# Mutating a minibinder against a HYR domain-containing protein

The target was a HYR domain-containing protein from Mytilus coruscus, possibly a single domain of it: MTAFTSELTKTLEWSVPEFIDPNNETLEVFSNYPESKWTFPWGDFNVSYLALKQSNGLRTECLFEIRVRPYPCNDIAAPTNGAILCNNWRKDFGQFCVHLCQESYTVGRGINPNNIYVCGASGLWLPSSNSPDCNVIVSSLLSTDGYIIANSYKNCTMDIKTMQSFYITNLKESMFSYFCDKFPDECIEENTDVRCS

Here is the starting binder: EPPLKRRVYVYAGHTLVVERDGDTVVITPTSYDGRRARYEFDAEGMSDRQVLEYALSFYSIFMAVQNPGRQPREDDQQ

A model of the two together, with the target as the first chain:
């Protein structure tokens, strides 16, 4: 069972599983959620029911998981003359995307080329709903607005492995490195989604 | 409205503290086991509203990852 919330918790109520004795004996039922209702934070929670037949001590167990997640997100579009690089694992936890311009292009003035675009909680992309377009670099327009000209790629198809490596390195150097610590076998280059325009 | 300096979110014993000093934002979440963590990001070009929404998006992901298959706790209902 999966539920979504943009608030810090979600109140859920579910039906008690049916336990039927073929001989119509009364069963005693125990649960870690005896009211079949709980206010959950974001996370995964095990629900257990144990039915006990008192006459002979036979037991039947019903186990299931409740998952509370941020709202799912639409894919963020690739920028003009550039690429968007995202996690392609555990997307039910959220999405994290890195912007990259093709060689000879860069973002406009006042835009941080090193932003990590994140979508969680409410399903909104931050810092913006669109990755910034990449504009041709001309010497008279080079800016020192405090940003270093970012890494680039030459050809999307030929450079795909290099871009995937860049994404994983960038993610591991960011505050989202805990994702790779938690899922080391999934936080790998091969699971990086690369979309170019 | 006054500039964001500090915002505290508390639900069911879980906390998130968001602090802003210029373009530097520090996020201090509490794990499901009561441990505190500290993360920092560059909020250049982000409004205070966007900073708070970014922090909540991070926190939702952080909490979902941190709460694997756990049993009910008394503080989840506070």
């Amino acid at each position: 069972m999966t539920a979504f919330t943009s608030e810090l918790t979600k109140t859920l109520e579910w039906s008690v599983p049916e336990f039927i004795d073929p001989n119509n004996e009364t069963l005693e039922v125990f649960s870690n959620y005896p009211e079949s209702k709980w206010t959950f934070p974001w996370g995964d929670f095990n629900v257990s029911y144990l039915a006990l037949k008192q006459s002979n001590g036979l037991r039947t167990e019903c186990l299931f998981e409740i998952r509370v997640r941020p709202y799912p997100c639409n894919d963020i579009a690739a920028p003009t003359n550039g690429a968007i690089l995202c996690n392609n694992w555990r997307k039910d936890f959220g999405q994290f995307c890195v912007h990259l311009c093709q060689e000879s292009y860069t973002v406009g003035r006042g835009i941080n080329p090193n932003n990590i675009y994140v979508c969680g909680a409410s399903g909104l992309w931050l810092p913006s709903s669109n990755s910034p377009d990449c504009n041709v670099i001309v010497s008279s327009l080079l800016s020192t607005d405090g940003y270093i000209i970012a890494n680039s790629y030459k050809n999307c198809t030929m450079d795909i492995k290099t871009m995937q490596s860049f994404y994983i390195t960038n993610l591991k150097e960011s505050m989202f490195s805990y994702f790779c610590d938690k899922f080391p076998d999934e936080c790998i280059e091969e699971n990086t989604d690369v979309r170019c325009s | 409205e006054p500039p964001l300096k500090r915002r505290v979110y508390v639900y069911a014993g879980h906390t998130l503290v968001v602090e802003r000093d210029g373009d530097t934002v520090v996020i201090t979440p509490t794990s499901y086991d009561g441990r505190r963590a500290r993360y920092e990001f560059d909020a250049e070009g982000m409004s205070d509203r966007q900073v708070l929404e970014y922090a909540l998006s991070f926190y939702s992901i952080f909490m979902a990852v941190q709460n694997p298959g756990r049993q009910p706790r008394e503080d989840d209902q506070q």

Every structure and every effect on binding here was predicted by a model, and none was measured.

## Round 1: E53A + G69F + R73Q

On the binder's helix, E53 rested against target L126, while loop residues G69 and R73 grazed target D44 to N46 and W38, respectively. With these mutations, the complex was predicted to be far less stable, so the starting design remained the template. No reliable pose emerged. Perhaps the loop needed glycine's flexibility, but we cannot separate the three changes.

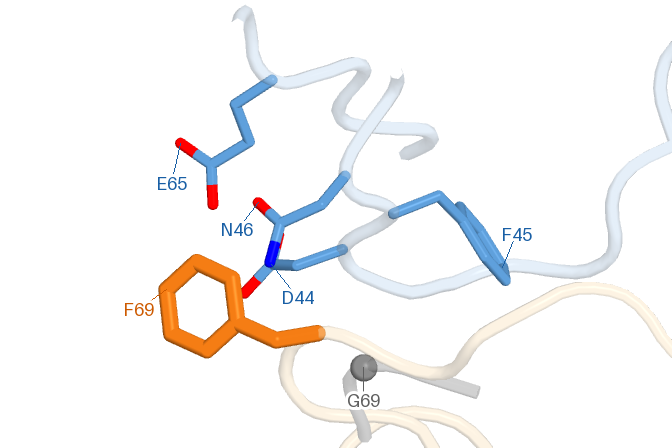
G69F is shown near target D44, F45 and N46, with the old residue gray, the new one orange and the target blue. Here and below, any dashes link polar atoms that lie close in one sampled model; the text follows the consensus of the predictions, so the two can differ.

## Round 2: Y59M + I61W + R73K

In the binder's helix, Y59 touched target L8, and I61 nestled among target F93, G94, F96 and F179. Binder R73 skimmed target W38. When these mutations were applied, predicted binding went down. The tryptophan also reached target W89, R90 and F183, but binder F58 lost its packing on target Y178, and binder F62 its backbone hydrogen bond there. The bulkier ring may have displaced the helix.

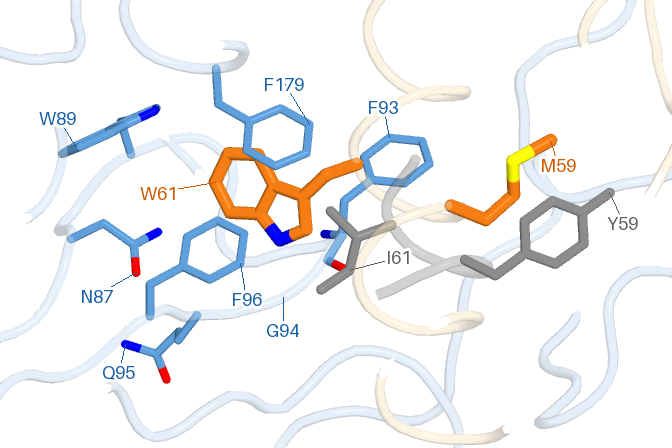
I61W and Y59M are shown with target W89, F93, F96 and F179.

## Round 3: F41N + E53I + F58L

Binder F41, on a strand, and F58, on the helix, both met target M175, with F58 also touching target F176 and Y178. Binder E53 lay against target L126. This set seemed to hurt modelled binding badly, leaving no trustworthy pose. A polar asparagine may have suited that greasy patch poorly.

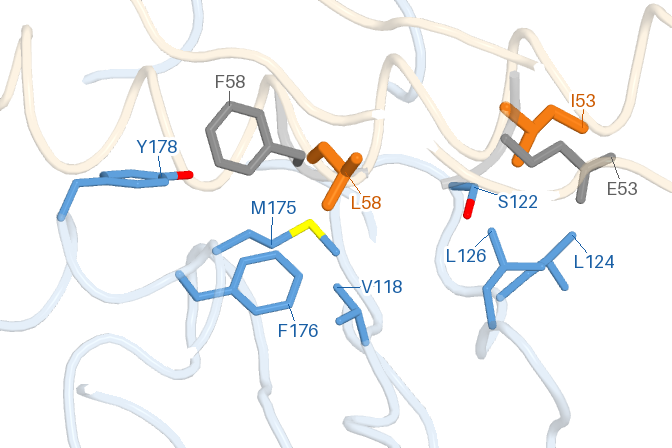
F58L and E53I are shown with target L126, M175, F176 and Y178.

## Round 4: Y39L + Y59W + Q77E

Binder Y39, on the same strand as F41, leaned on target M175, while binder Y59 and Q77 met target L8 and W38, respectively. The mutated complex was expected to be much less stable. Without a dependable pose, contacts could not tell us why.

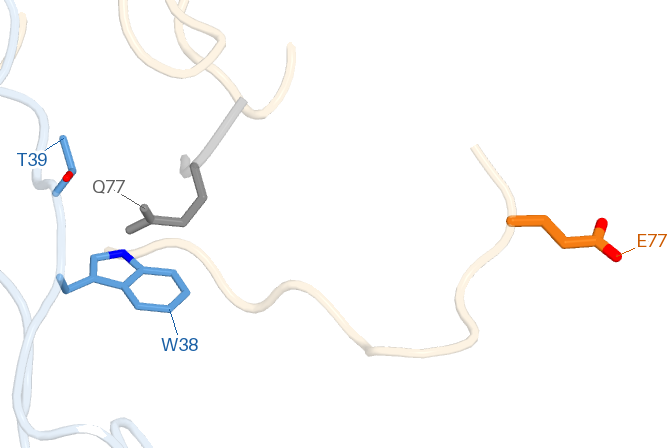
Q77E is shown near target W38 and T39, with the variant laid onto the template's pose.

## Round 5: Q50M + F62L + R70L

Binder Q50, early in the helix, touched target L126 and hydrogen-bonded to the backbone of target P127. Binder F62 lay on target Y178, and loop residue R70 brushed the target around D44. With the mutations applied, computed binding fell sharply. Both leucines found aromatic partners, but the hydrogen bonds to target P127 and Y178 disappeared. The added hydrophobic contact apparently did not compensate.

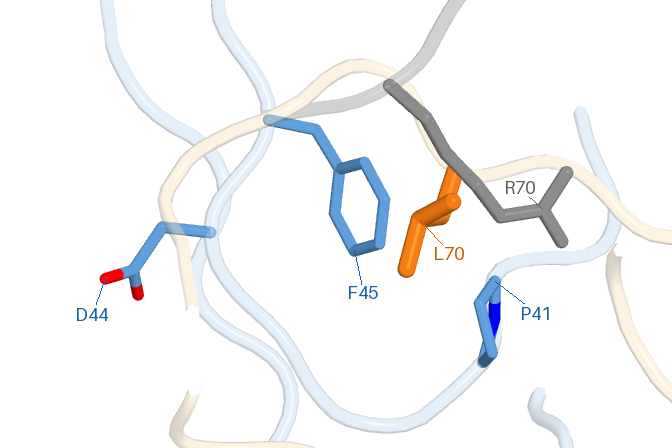
R70L is shown with target P41, D44 and F45.

## Round 6: Y11I + F58M + Y59F

Binder Y11, on the first strand, touched target T9. Binder F58 covered target M175, F176 and Y178, and its neighbor Y59 met target L8. The prediction suggested that this trio hurt binding. Binder I11 shifted to target L8, the methionine missed target M175, and binder F59 had no steady partner. Thinner packing along the helix may explain the drop.

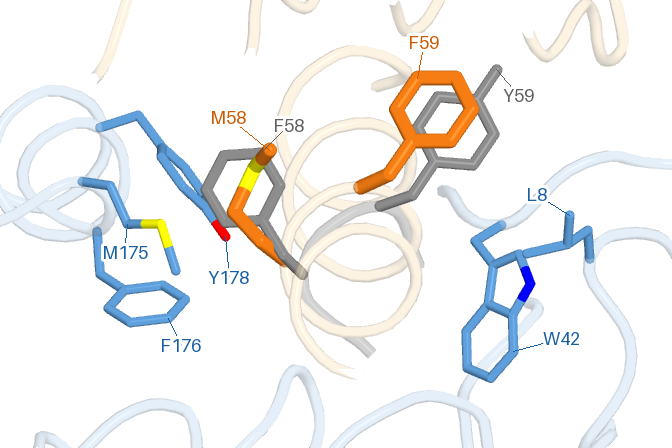
F58M and Y59F are shown with target L8, M175, F176 and Y178.

## Round 7: I27R + S57R + N67Q

Binder S57 sat mid-helix against target V118 and G120, while binder I27 and N67 only grazed target M175 and D44, respectively. The resulting complex was predicted to be far less stable, and its pose was uncertain. Arginine was plausibly too large for the serine's snug site.

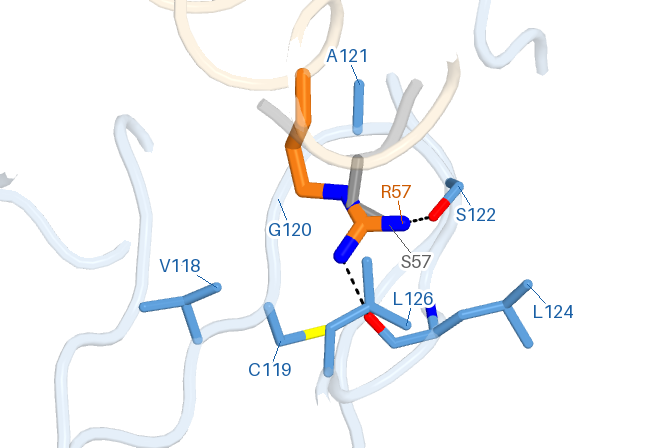
S57R is shown with target V118, G120 and A121.

## Round 8: Y54F + M63R + Q77W

Binder Y54 hydrogen-bonded to the backbone of target I116 and lay across target V118, L126 and M175. Binder M63 and Q77 touched target W42 and W38, respectively. Once these mutations went in, modelled binding dropped steeply, with no convincing pose. Losing the tyrosine hydroxyl was one possible cause, though it was never tested alone.

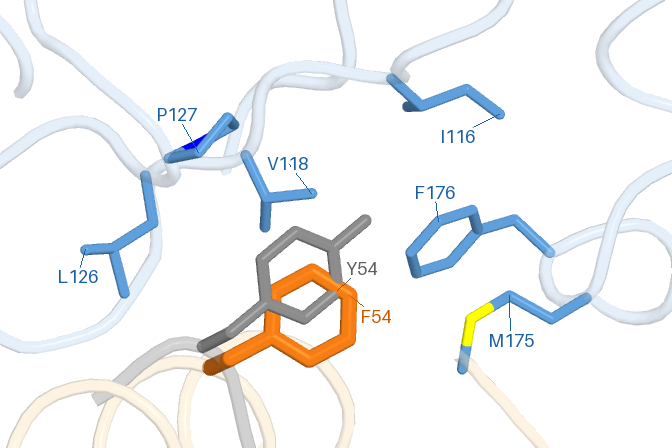
Y54F is shown with target I116, V118, L126 and M175.

## Round 9: M63Q + P68H + Q77E

Binder M63 rested on target W42. Past the helix, binder P68 hardly reached target D44, and binder Q77 met target W38. This combination seemed to help predicted binding, and it became the template.

Binder H68 now hydrogen-bonded to target D44, packed against target F93, K182 and F183, and made a backbone hydrogen bond to K182. Unlike proline, histidine can donate hydrogen bonds from both ring and backbone, which may account for the gain. Binder Q63 still touched target W42, while binder E77 had no lasting contact.

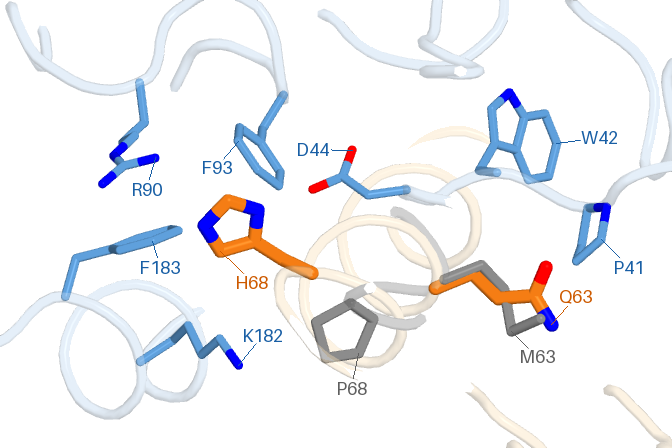
P68H and M63Q are shown with target W42, D44, F93 and K182.

## Round 10: Y11I + Y39E + Y59F

In the new template, Y11 touched target T9 and P41, Y39 target M175, and Y59 target L8. Without these tyrosines, the complex was expected to be much less stable. All three replacements still reached the target, but binder F41 lost target M175, and hydrogen bonds to target Y147 and P127 vanished. A charged glutamate beside methionine was a likely liability.

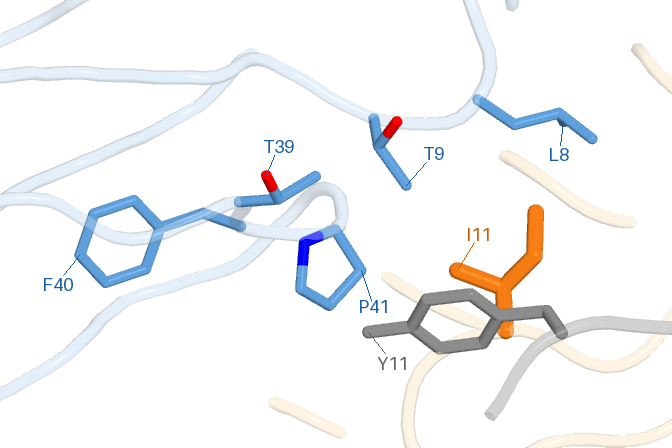
Y11I is shown with target L8, T9 and P41.

## Round 11: Y32F + E44D + L56G

In the binder's loops, Y32 grazed target P41 and E44 hydrogen-bonded to target Y147. On its helix, L56 touched target A121. When these were mutated, computed binding went down. None of the new residues held a steady contact. Aspartate may have been too short, and glycine may have loosened the helix.

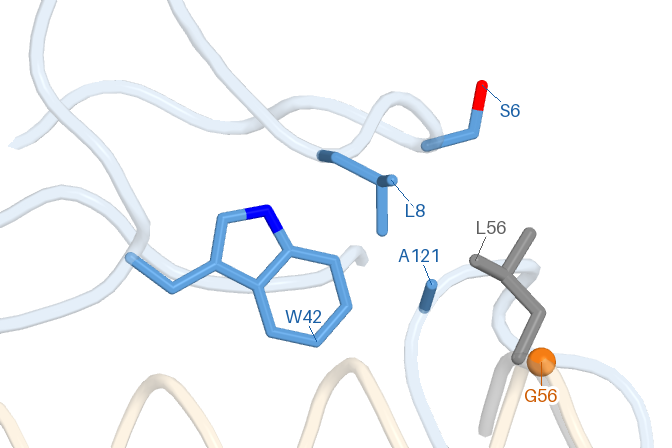
L56G is shown with target L8, W42 and A121.

## Round 12: Y11I + S57A + Y59W

Binder Y11 lay on target T9 and P41, binder S57 on target V118 and G120, and binder Y59 on target L8. This set looked about neutral for predicted binding, and the template stayed. The isoleucine moved to target L8, the alanine kept target V118, and the tryptophan made only glancing contact.

Think back to rounds 4 and 10. With Y11I and Y59W tolerated here, suspicion fell on the loss of binder Y39, which those rounds shared.

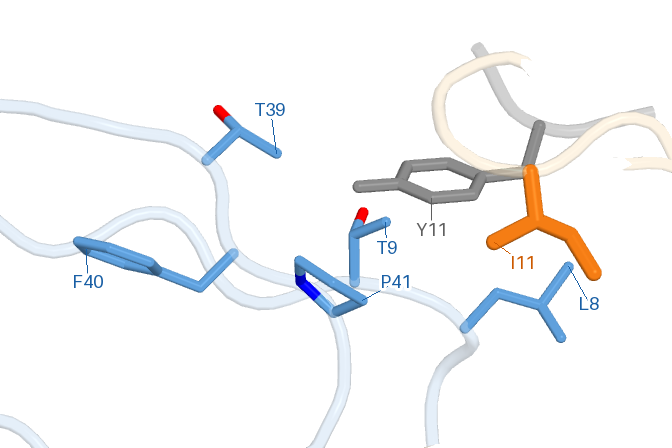
Y11I is shown among target L8, T9, T39 and P41.

## Round 13: A12D + P29M + F58I

Binder A12, in a loop, and P29, on a strand, had no steady target partners. Binder F58 touched target M175, F176 and Y178. With these mutations, the complex was predicted to be more stable, and all three entered the template.

Binder D12 met target P41, binder M29 brushed target M175, and binder I58 settled against target V118, M175 and F176. Elsewhere, binder R35 took up target Y178 and hydrogen-bonded to target S177, and binder Y11 bonded to the backbone of target T39. The benefit may have come from this wider rearrangement.

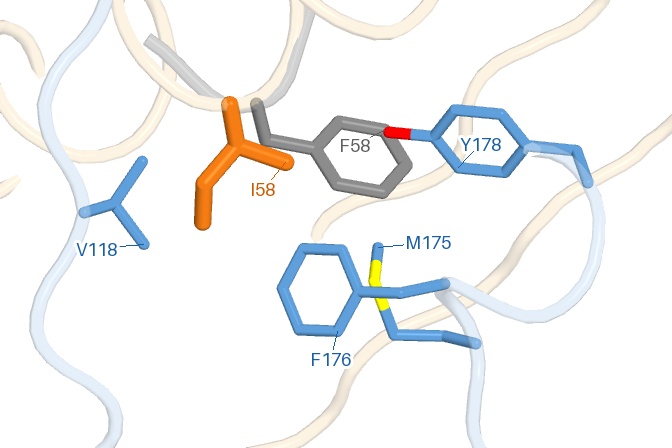
F58I is shown with target V118, M175, F176 and Y178.

## Round 14: V65Y + H68Y + D76H

Binder V65 sat among target F93, Y178, F179, K182 and F183. Binder H68 bonded to target D44 and K182, while binder D76 had no regular partner. On applying the mutations, modelled binding fell a long way. Binder Y65 gained a hydrogen bond to target W89, but both of the bonds made by H68 were lost. Two tyrosines may have crowded this site.

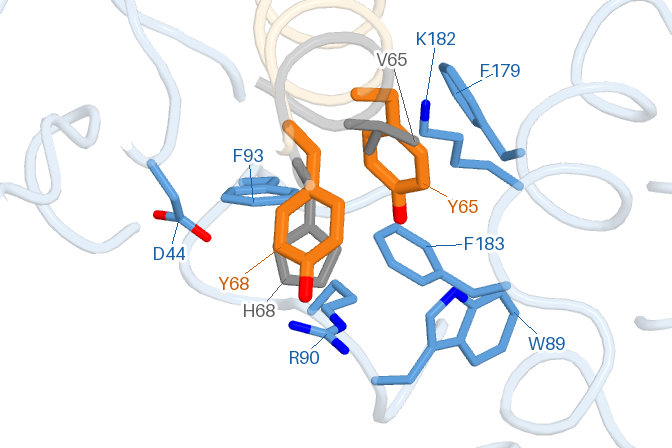
V65Y and H68Y are shown with target D44, W89, F93 and K182.

## Round 15: D33K + S57G + Q63M

Binder loop residue D33 lacked a steady contact, and binder S57 touched target G120. Binder Q63 met target P41 and hydrogen-bonded to the backbone of target W42. These mutations appeared to hurt predicted binding. The glycine and methionine only skimmed the target. Methionine lacks glutamine's hydrogen-bonding amide, and glycine tends to weaken helices, so either could have contributed.

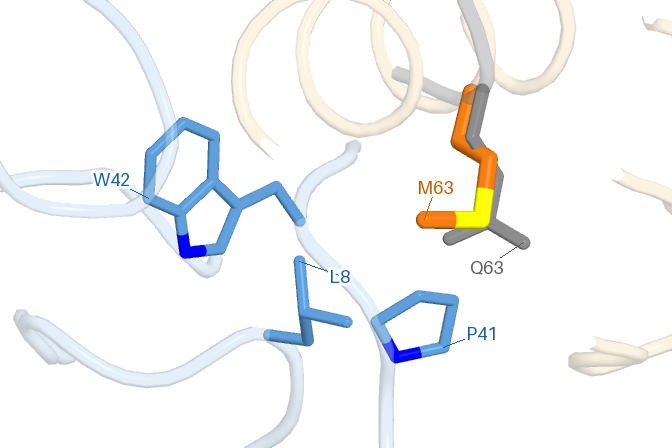
Q63M is shown with target L8, P41 and W42.

## Round 16: L56G + A64I + Q66H

Along the binder's helix, L56 touched target L8, W42 and A121, A64 met target W42 and F93, and Q66 grazed target Y178 and K182. The mutated complex was predicted to be far less stable, so the template was kept. The isoleucine added target R69 and P70, but the glycine held nothing, and binder R35 lost target S177, Y178 and its salt bridge to target D181. Redistributing bulk may have shifted the binder.

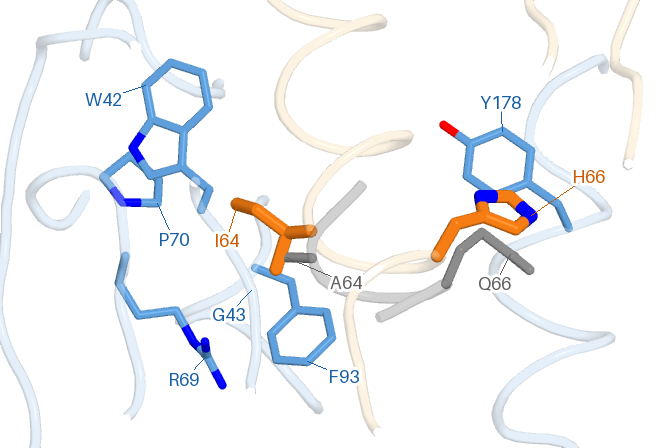
A64I and Q66H are shown with target W42, P70, F93 and Y178.

## What this target wants from a binder

The best design came from round 13 and carried A12D + P29M + F58I + M63Q + P68H + Q77E. It was predicted to bind far better than the start, with a confidently modelled interface: EPPLKRRVYVYDGHTLVVERDGDTVVITMTSYDGRRARYEFDAEGMSDRQVLEYALSIYSIFQAVQNHGRQPREDDEQ

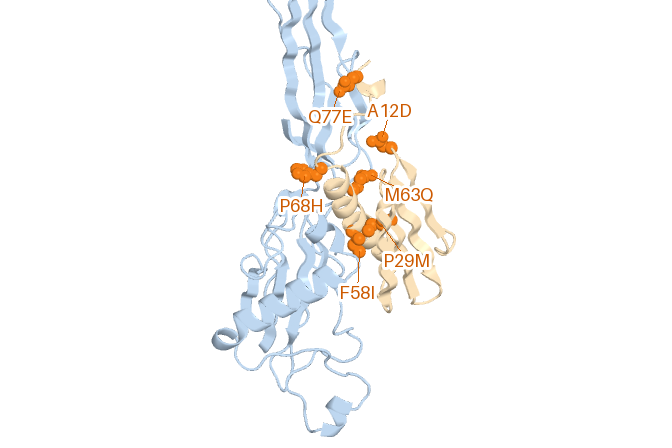
The final complex is shown with the target pale blue, the binder pale orange and the mutated side chains as orange spheres.

So what did the predictions favor? They favored a binder helix with modest hydrophobic side chains: I58 against target V118, M175 and F176, and I61, A64 and V65 around target F93. Binder position 57 suited serine or alanine, and binder L56 and the tyrosines Y39 and Y54 seemed worth keeping.

Around that core, they favored hydrogen bonds: binder Y54 and Q63 to the target backbone at I116 and W42, binder H68 to target D44, and binder R35 to target S177, alongside its salt bridge to target D181.

They disfavored designs with bulky residues at binder positions 57, 61, 64 or 65, glycine in the helix, or small polar or charged replacements for binder Y39 and F41. Since mutations always came in threes, each of these preferences remains an inference.